# Designing a minibinder against UPF0303 protein Back11_45740

The target is the UPF0303 protein Back11_45740 from Bacillales, or possibly one domain of it.

Target sequence: MEDTKALLEQLKREEAILKFDSFTNETALQVGAKLVEVALQQNLPVTIDISRGDLQLFRATLPNSTKDADSWIRRKNRVVNQFSQSSYLIGTRMKLLNMTMQEFALLDPMEYAANGGAFPIVVENAGFIGTITVAGLSQEEDHELVITVLKQFLNKEV

The site is largely helical. One side is charged and polar, with target residues K5, E9, K12, R13, Q85 and R93. The other offers the hydrophobic L96, L97, M99, F104 and L106, alongside the acidic E103. An 84-residue minibinder meets this surface mainly through its first and third helices.

Starting design: SAFEKLKAWFLKYIDRLMEVYPGPEDNKYLKKEKKKVLKMLEVYEKKLKAGMSGEKVYEILKKEKMKLINKGDKFEDEVLAREQ

Structure prediction before any mutation:
């Protein structure tokens, strides 16, 4: 319980700090390219997606990533689009409350995956607009790759 | 029934938060929120008995569920801020 509570607090700090001043199609390309660069350097078999609603702004399937990653991306993105919070934060809150997705929000867990790796794009003064997502590793590693890149890209500490 | 399932959800959600945040200040806040939830449930239970559509009551309570989740999120923010 205390470890899960501490994780929730850390995730809330990350999401409060890692916001954009602006977000354009060029921003998505730059963030996506940085994710690819970091993932290739570490030989990570991931798929990367950046989307604004129904508009896919960036997609890359790295060597040895599999078709399962596509399904995970869709299901994680549904969580972020539903709650405007990261898929890791929502999953952590559900664990803390001891609730399934069905109990917590009346949503089908086969369609909504509350597992780390999808992160909300929040623009100061405009709000939530989309998702940055990694799939292919453990949920902790998927989430951390996104966070690591966002800290570097935004030049922010968490 | 649909009403009874939503009623159980509201009480489970609040009771879980009180288990997670047992400190005196948090407990005081969450007890106040529980009282508001209980009063709201009582109001809609009476409206059902008085003939309000079960479908209408269900839709209203689904909206109230999302409001409570959002209040919980803001409460988490306030707890974090006190840490500083």
């Amino acid at each position: 319980m205390e470890d899960t509570k501490a994780l929730l607090e850390q995730l809330k700090r990350e999401e409060a700090i890692l916001k954009f001043d602006s977000f354009t199609n060029e921003t998505a390309l730059q963030v996506g390219a940085k994710l690819v660069e970091v993932a290739l350097q570490q030989n990570l078999p991931v798929t990367i997606d950046i989307s604004r609603g129904d508009l896919q702004l960036f997609r890359a399937t790295l060597p040895n990533s599999t078709k399962d990653a596509d399904s995970w991306i869709r299901r994680k993105n549904r969580v972020v689009n539903q709650f405007s919070q990261s898929s890791y934060l929502i999953g952590t809150r559900m664990k803390l409350l001891n609730m399934t997705m069905q109990e917590f929000a009346l949503l089908d867990p086969m369609e909504y995956a509350a597992n780390g790796g999808a992160f909300p794009i929040v623009v100061e003064n405009a709000g939530f607009i989309g998702t940055i997502t990694v799939a292919g590793l453990s949920q902790e590693e998927d989430h951390e790759l996104v966070i690591t890149v966002l800290k570097q890209f935004l030049n922010k500490e968490v | 029934s649909a009403f009874e399932k939503l009623k159980a959800w509201f009480l489970k959600y609040i009771d879980r938060l009180m288990e997670v945040y047992p400190g005196p200040e948090d407990n005081k806040y969450l007890k106040k929120e529980k009282k508001k939830v209980l009063k709201m449930l009582e109001v809609y239970e009476k409206k059902l008995k008085a003939g309000m559509s079960g479908e209408k009551v269900y839709e209203i309570l689904k909206k109230e569920k999302m409001k409570l989740i959002n209040k919980g999120d803001k409460f988490e923010d306030e707890v974090l801020a006190r840490e500083q």

All structures and binding changes described here are computed, not measured. Each variant is compared with the reference, the best design up to that point, which is initially the starting design.

## 1. E76D

With E76D, the binder is predicted to bind about as well as before, and the reference stays. In helix 3, E76 packs against target L8 and K12 and forms salt bridges with K12 and R93. The shorter aspartate retains only the L8 contact. Its preserved charge may compensate, as may new contacts elsewhere, including binder W9 against target F104 and L106.

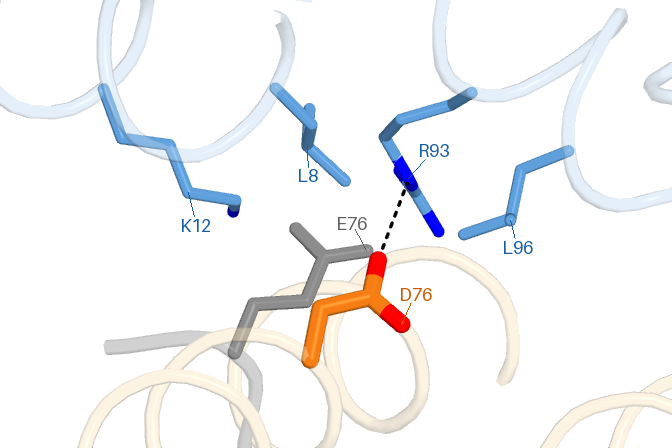
E76D beside target L8, K12, R93 and L96, with the old side chain gray, the new one orange and target residues blue. In every panel, a dashed line is a polar contact in that particular model; the text goes by what most predictions agree on, which may be fewer bonds.

## 2. D73E

The D73E variant is predicted to bind worse and is set aside. D73, also in helix 3, forms salt bridges with target K12 and R93 and hydrogen-bonds to Q85, while its backbone bonds to K12. Glutamate keeps only the Q85 bond. The charge is unchanged, so the position appears sensitive to side-chain size.

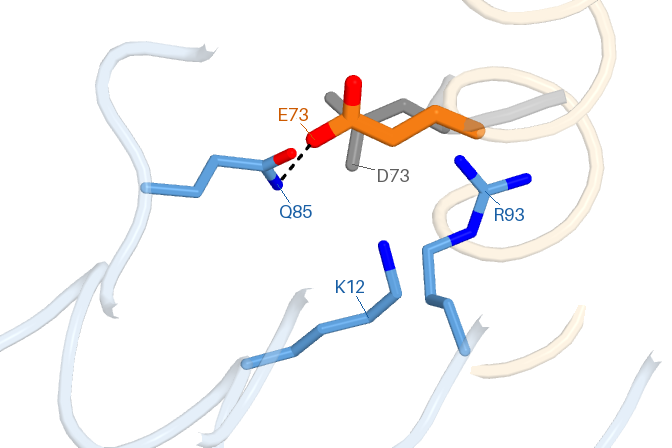
D73E with target K12, Q85 and R93.

## 3. D73Y

D73Y is predicted to bind far worse and is dropped. No reliable complex emerges, so the tyrosine's contacts are unknown. A bulky, neutral ring probably cannot replace a compact carboxylate between target K12 and R93.

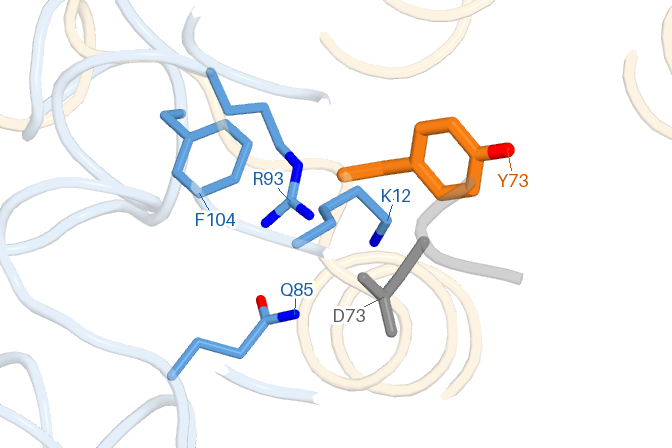
D73Y overlaid on the reference pose, with target K12, Q85, R93 and F104.

## 4. R16H

Predicted binding is far worse with R16H, which is discarded. From helix 1, R16 lies against target L97 and hydrogen-bonds to its backbone. The variant's placement is uncertain, but histidine plausibly lacks the reach and flexibility to do both jobs.

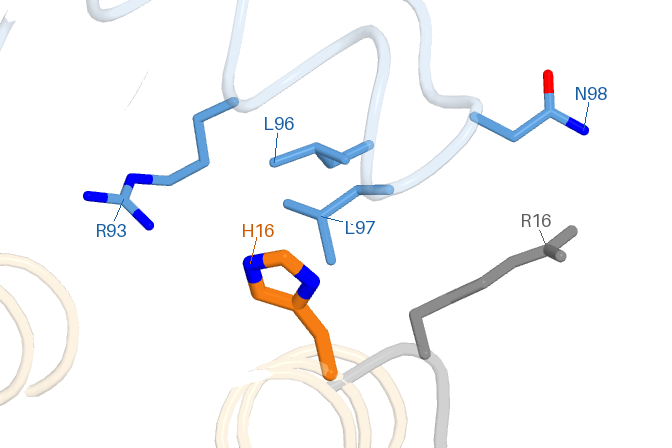
R16H near target R93, L96, L97 and N98.

## 5. L80I

L80I leaves predicted binding essentially unchanged and is not adopted. The helix 3 leucine rests on target E9 and R13, whereas isoleucine rests on E9 and K12. Either hydrophobic shape seems able to cover the carbon stems of these charged side chains.

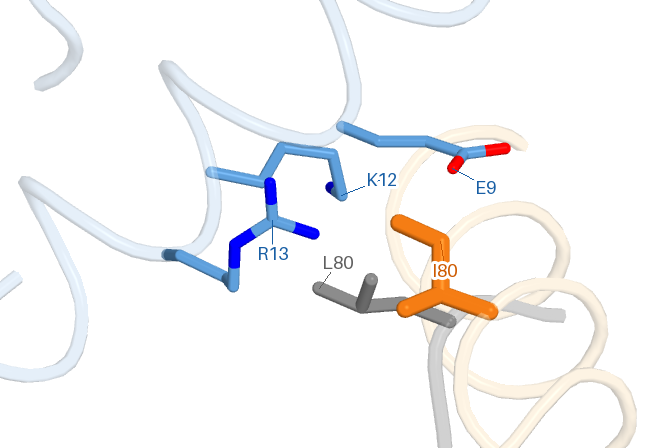
L80I with target E9, K12 and R13.

## 6. D77E

The binder carrying D77E is predicted to bind far worse, so the aspartate stays. D77, in helix 3, forms a salt bridge with target K12, a residue that glutamate only grazes. The added methylene probably misplaces the carboxylate, and new packing elsewhere, such as binder M66 on target F83, does not make up for it.

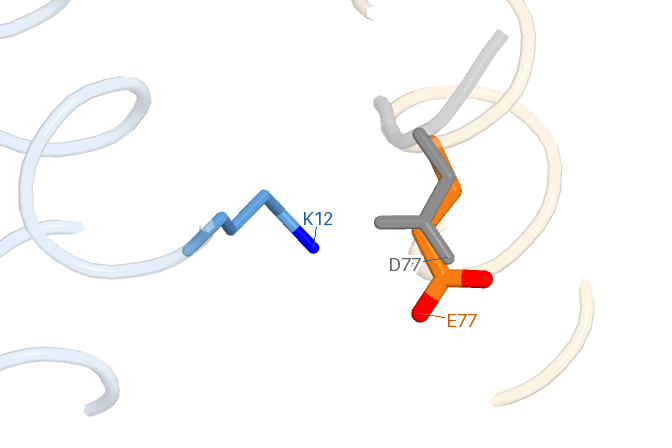
D77E and target K12.

## 7. V20W

V20W is also predicted to bind far worse and is rejected. In helix 1, V20 packs on target K5 and L96, and its backbone hydrogen-bonds to K5. Tryptophan preserves all this and reaches M1 too. However, binder K12 loses its salt bridge to target E103, Y13 leaves target M99, and R16 loses its bond to the target L97 backbone. The large ring may shift the helix at its neighbours' expense.

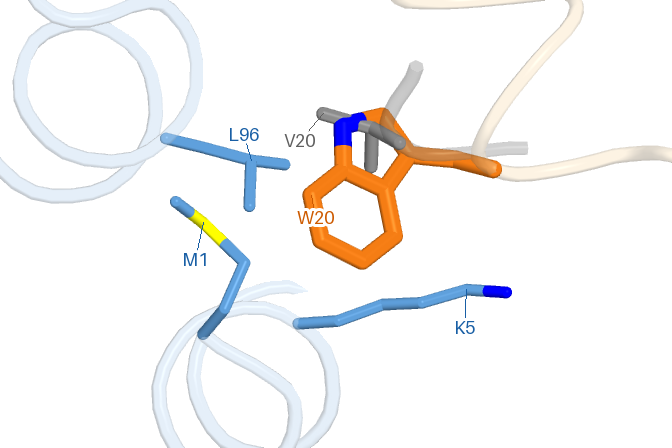
V20W with target M1, K5 and L96.

## 8. L80E

With L80E, the binder is predicted to bind worse, and leucine is retained. Glutamate still packs on target E9 and R13 and adds a salt bridge to R13, while binder Y13 and K65 lose packing on target M99 and L106, respectively. An exposed salt bridge may not repay the cost of replacing a hydrophobic group with an acid beside target E9.

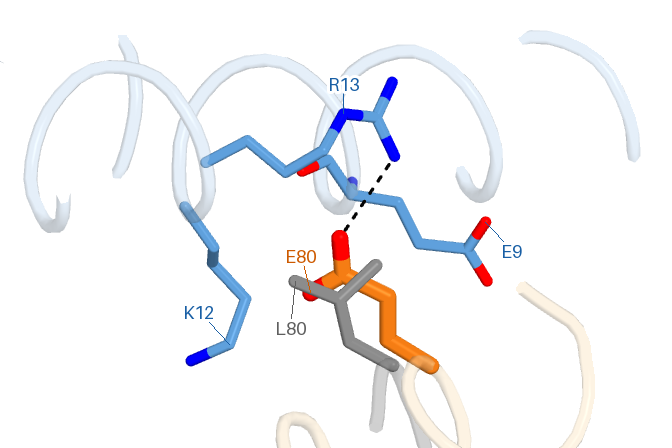
L80E beside target E9, K12 and R13.

## 9. E76N

E76N is predicted to bind far worse and is not kept. The complex cannot be modelled with confidence. Asparagine is about the size of the tolerated aspartate but neutral, which suggests that negative charge near target K12 and R93 matters more here than length.

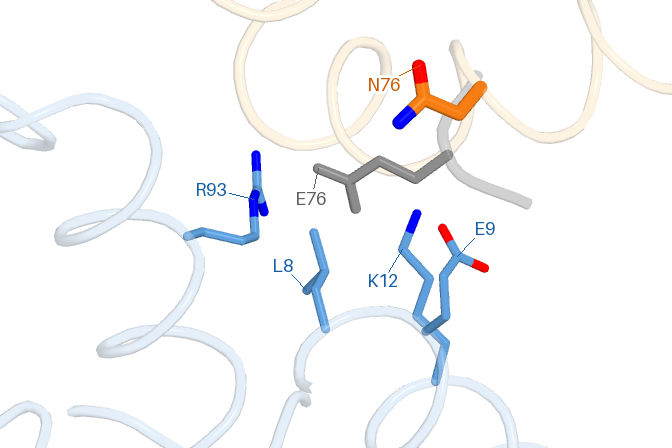
E76N near target L8, E9, K12 and R93.

## 10. L80P

Predicted binding becomes far worse with L80P, and the reference stands. The variant has no dependable docked arrangement. Proline lacks a backbone amide hydrogen and may distort the end of helix 3, besides removing leucine's cover over target E9 and R13.

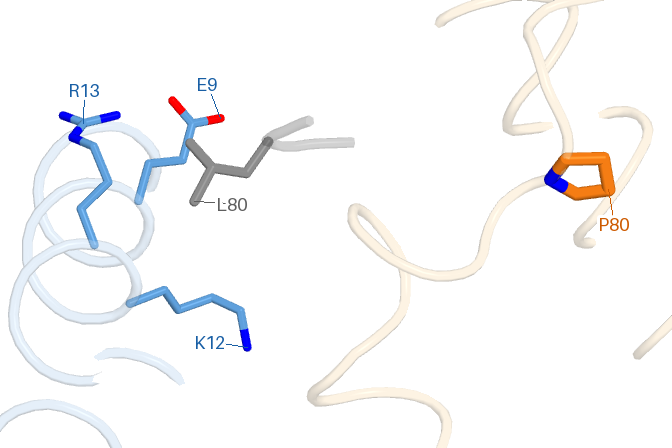
L80P superimposed on the reference pose, with target E9, K12 and R13.

## 11. E76W

The E76W variant is predicted to bind far worse and is discarded. Tryptophan still packs against target L8 and K12, but the salt bridges to K12 and R93 vanish. A new bond from the binder I69 backbone to target R93 does not rescue it. As with asparagine, loss of charge is the likely cause.

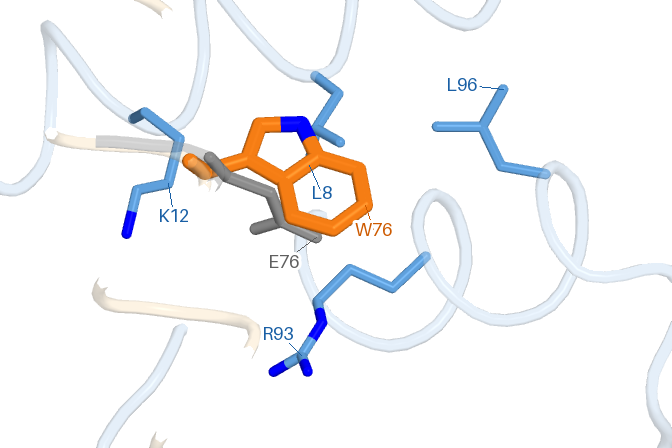
E76W with target L8, K12, R93 and L96.

## 12. R16Y

R16Y is predicted to bind far worse, so arginine remains. Like histidine, tyrosine leaves the binding geometry unresolved. A rigid ring seems a poor substitute for a flexible, positively charged chain that can lie along target L97 and bond to its backbone.

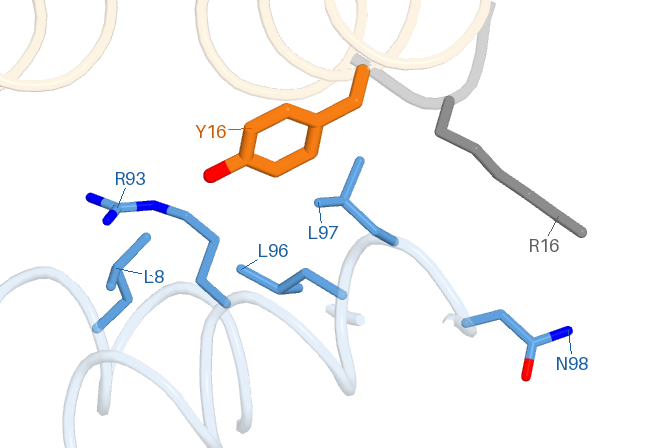
R16Y near target L8, R93, L96, L97 and N98.

## 13. D73F

With D73F, predicted binding is again far worse, and the mutation is dropped. No trustworthy complex is obtained. Phenylalanine can neither pair with target K12 and R93 nor replace the hydrogen bond to Q85. Together with glutamate and tyrosine, it points to a need for a small acid here.

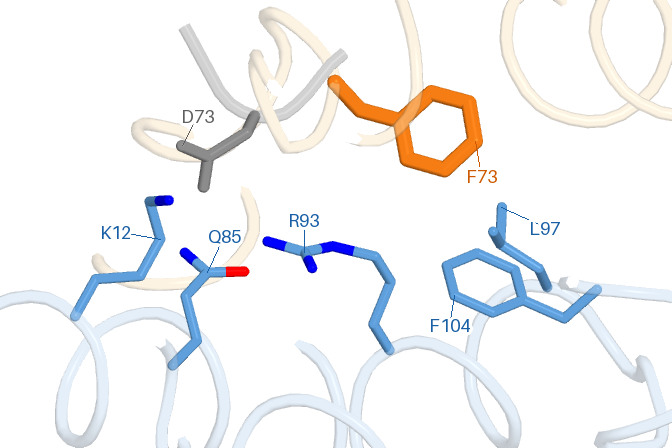
D73F laid onto the reference pose, with target K12, Q85, R93, L97 and F104.

## 14. I69K

The I69K variant is predicted to bind far worse and is set aside. I69, in helix 3, packs against target F104. Where the variant would sit is unclear, but partly burying a charged amine at this hydrophobic contact would probably be costly.

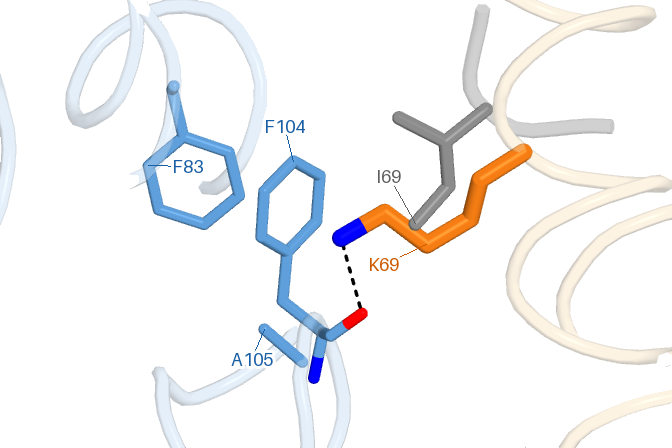
I69K with target F83, F104 and A105.

## 15. Y21K

Y21K is predicted to bind far worse and is not carried forward. Y21, in the loop after helix 1, packs against target K5. The variant finds no convincing position on the target. Lysine removes the aromatic surface and may well repel the like charge of K5.

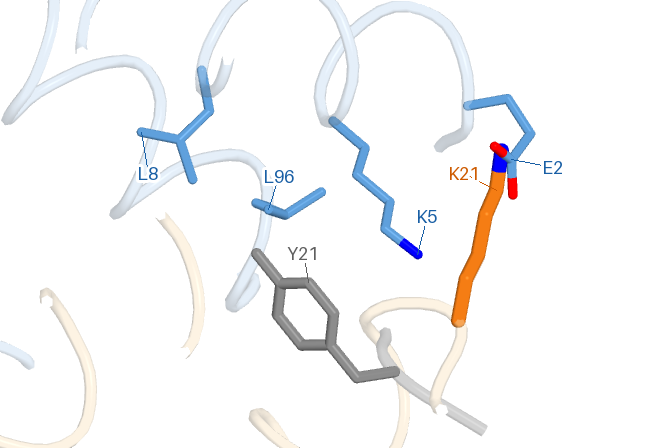
Y21K overlaid on the reference pose, with target E2, K5, L8 and L96.

## 16. Y21W

Y21W is predicted to bind better and becomes the reference. Tryptophan packs on target K5 as tyrosine does, and its broader ring may suit the lysine's carbon chain and positive charge better. Distant changes could also contribute: binder L6 and W9 gain packing on target L106 and F104, respectively, and binder K65 bonds to the target A105 backbone, although Y13 loses target M99.

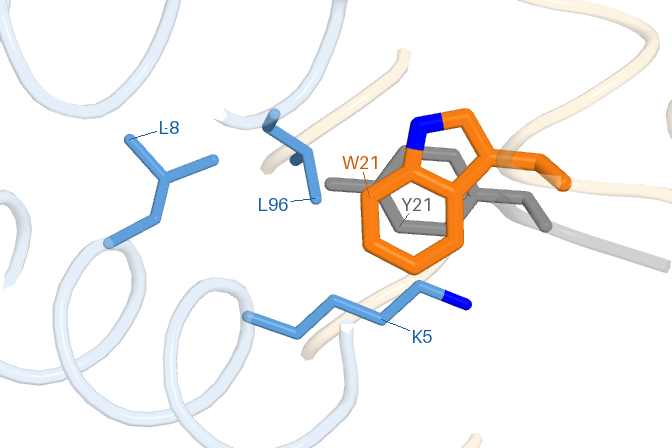
Y21W beside target K5, L8 and L96.

## 17. W9F

Added to Y21W, W9F is predicted to bind better still, giving a new reference. In helix 1, W9 packs on target F104 and hydrogen-bonds to the backbone of E103 and F104. Phenylalanine keeps the packing but cannot make those bonds, and binder K65 loses contact with target L106. These losses do not explain the gain, though the smaller ring may fit more easily.

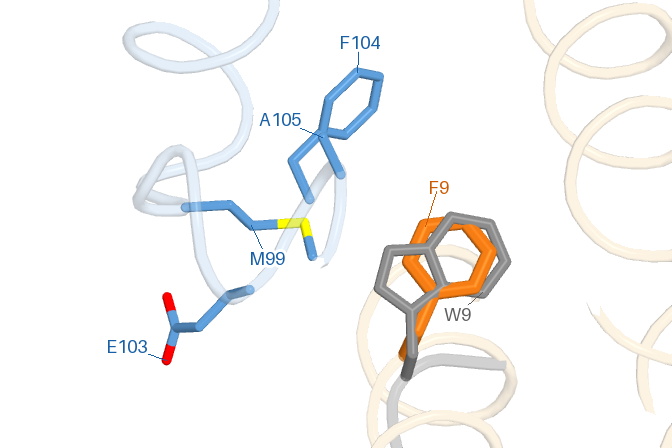
W9F with target M99, E103, F104 and A105.

## 18. Y13F

With Y13F on top of Y21W and W9F, the binder is predicted to bind better, and the mutation is kept. In the reference, this helix 1 tyrosine packs on target L97 and F104. Phenylalanine holds both and adds M99, probably because a ring without a hydroxyl settles more readily into this hydrophobic patch. Binder F9 trades target F104 for Q102, E103 and L106, while R16 and W21 lose packing on target M99 and L96, respectively.

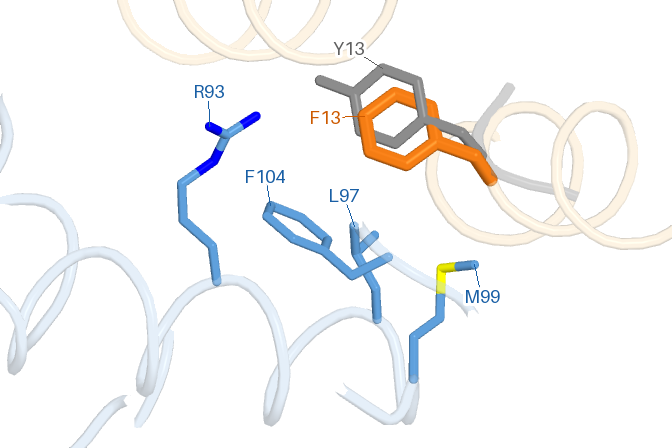
Y13F among target R93, L97, M99 and F104.

## What this target wants from a binder

The best design overall combines Y21W, W9F and Y13F. It is predicted to bind far better than the starting design, through a confidently modelled interface.

Final design: SAFEKLKAFFLKFIDRLMEVWPGPEDNKYLKKEKKKVLKMLEVYEKKLKAGMSGEKVYEILKKEKMKLINKGDKFEDEVLAREQ

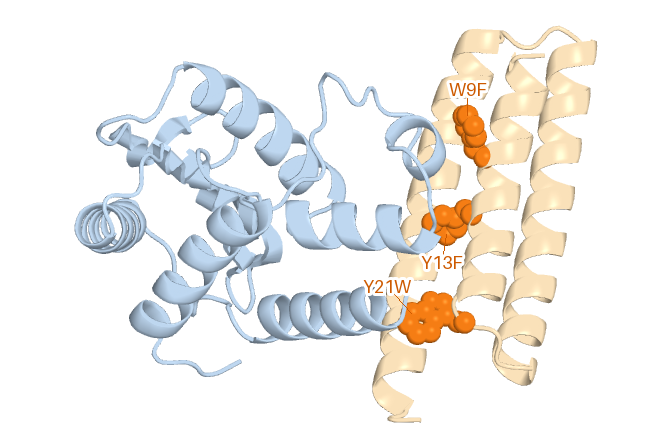
The final complex, with the target pale blue, the binder pale orange and the mutated side chains as orange spheres.

On the target's hydrophobic side, around L97, M99, F104 and L106, the predictions favor nonpolar packing: phenylalanine at binder positions 9 and 13, and isoleucine over lysine at 69. They favor arginine at 16 for bonding to the target backbone at L96 and L97. Near target K5, they favor compact valine at 20 and a large aromatic ring, best of all tryptophan, at 21.

Around target K12 and R93, the predictions favor a cluster of acids from helix 3. Positions 73 and 77 prefer aspartate, since even glutamate lowers predicted binding, whereas 76 accepts either acid. Leucine or isoleucine serves at 80.

The choices to avoid, by these predictions, are neutral residues at 73 or 76, rings at 16, tryptophan at 20, lysine at 21 or 69, and glutamate or proline at 80.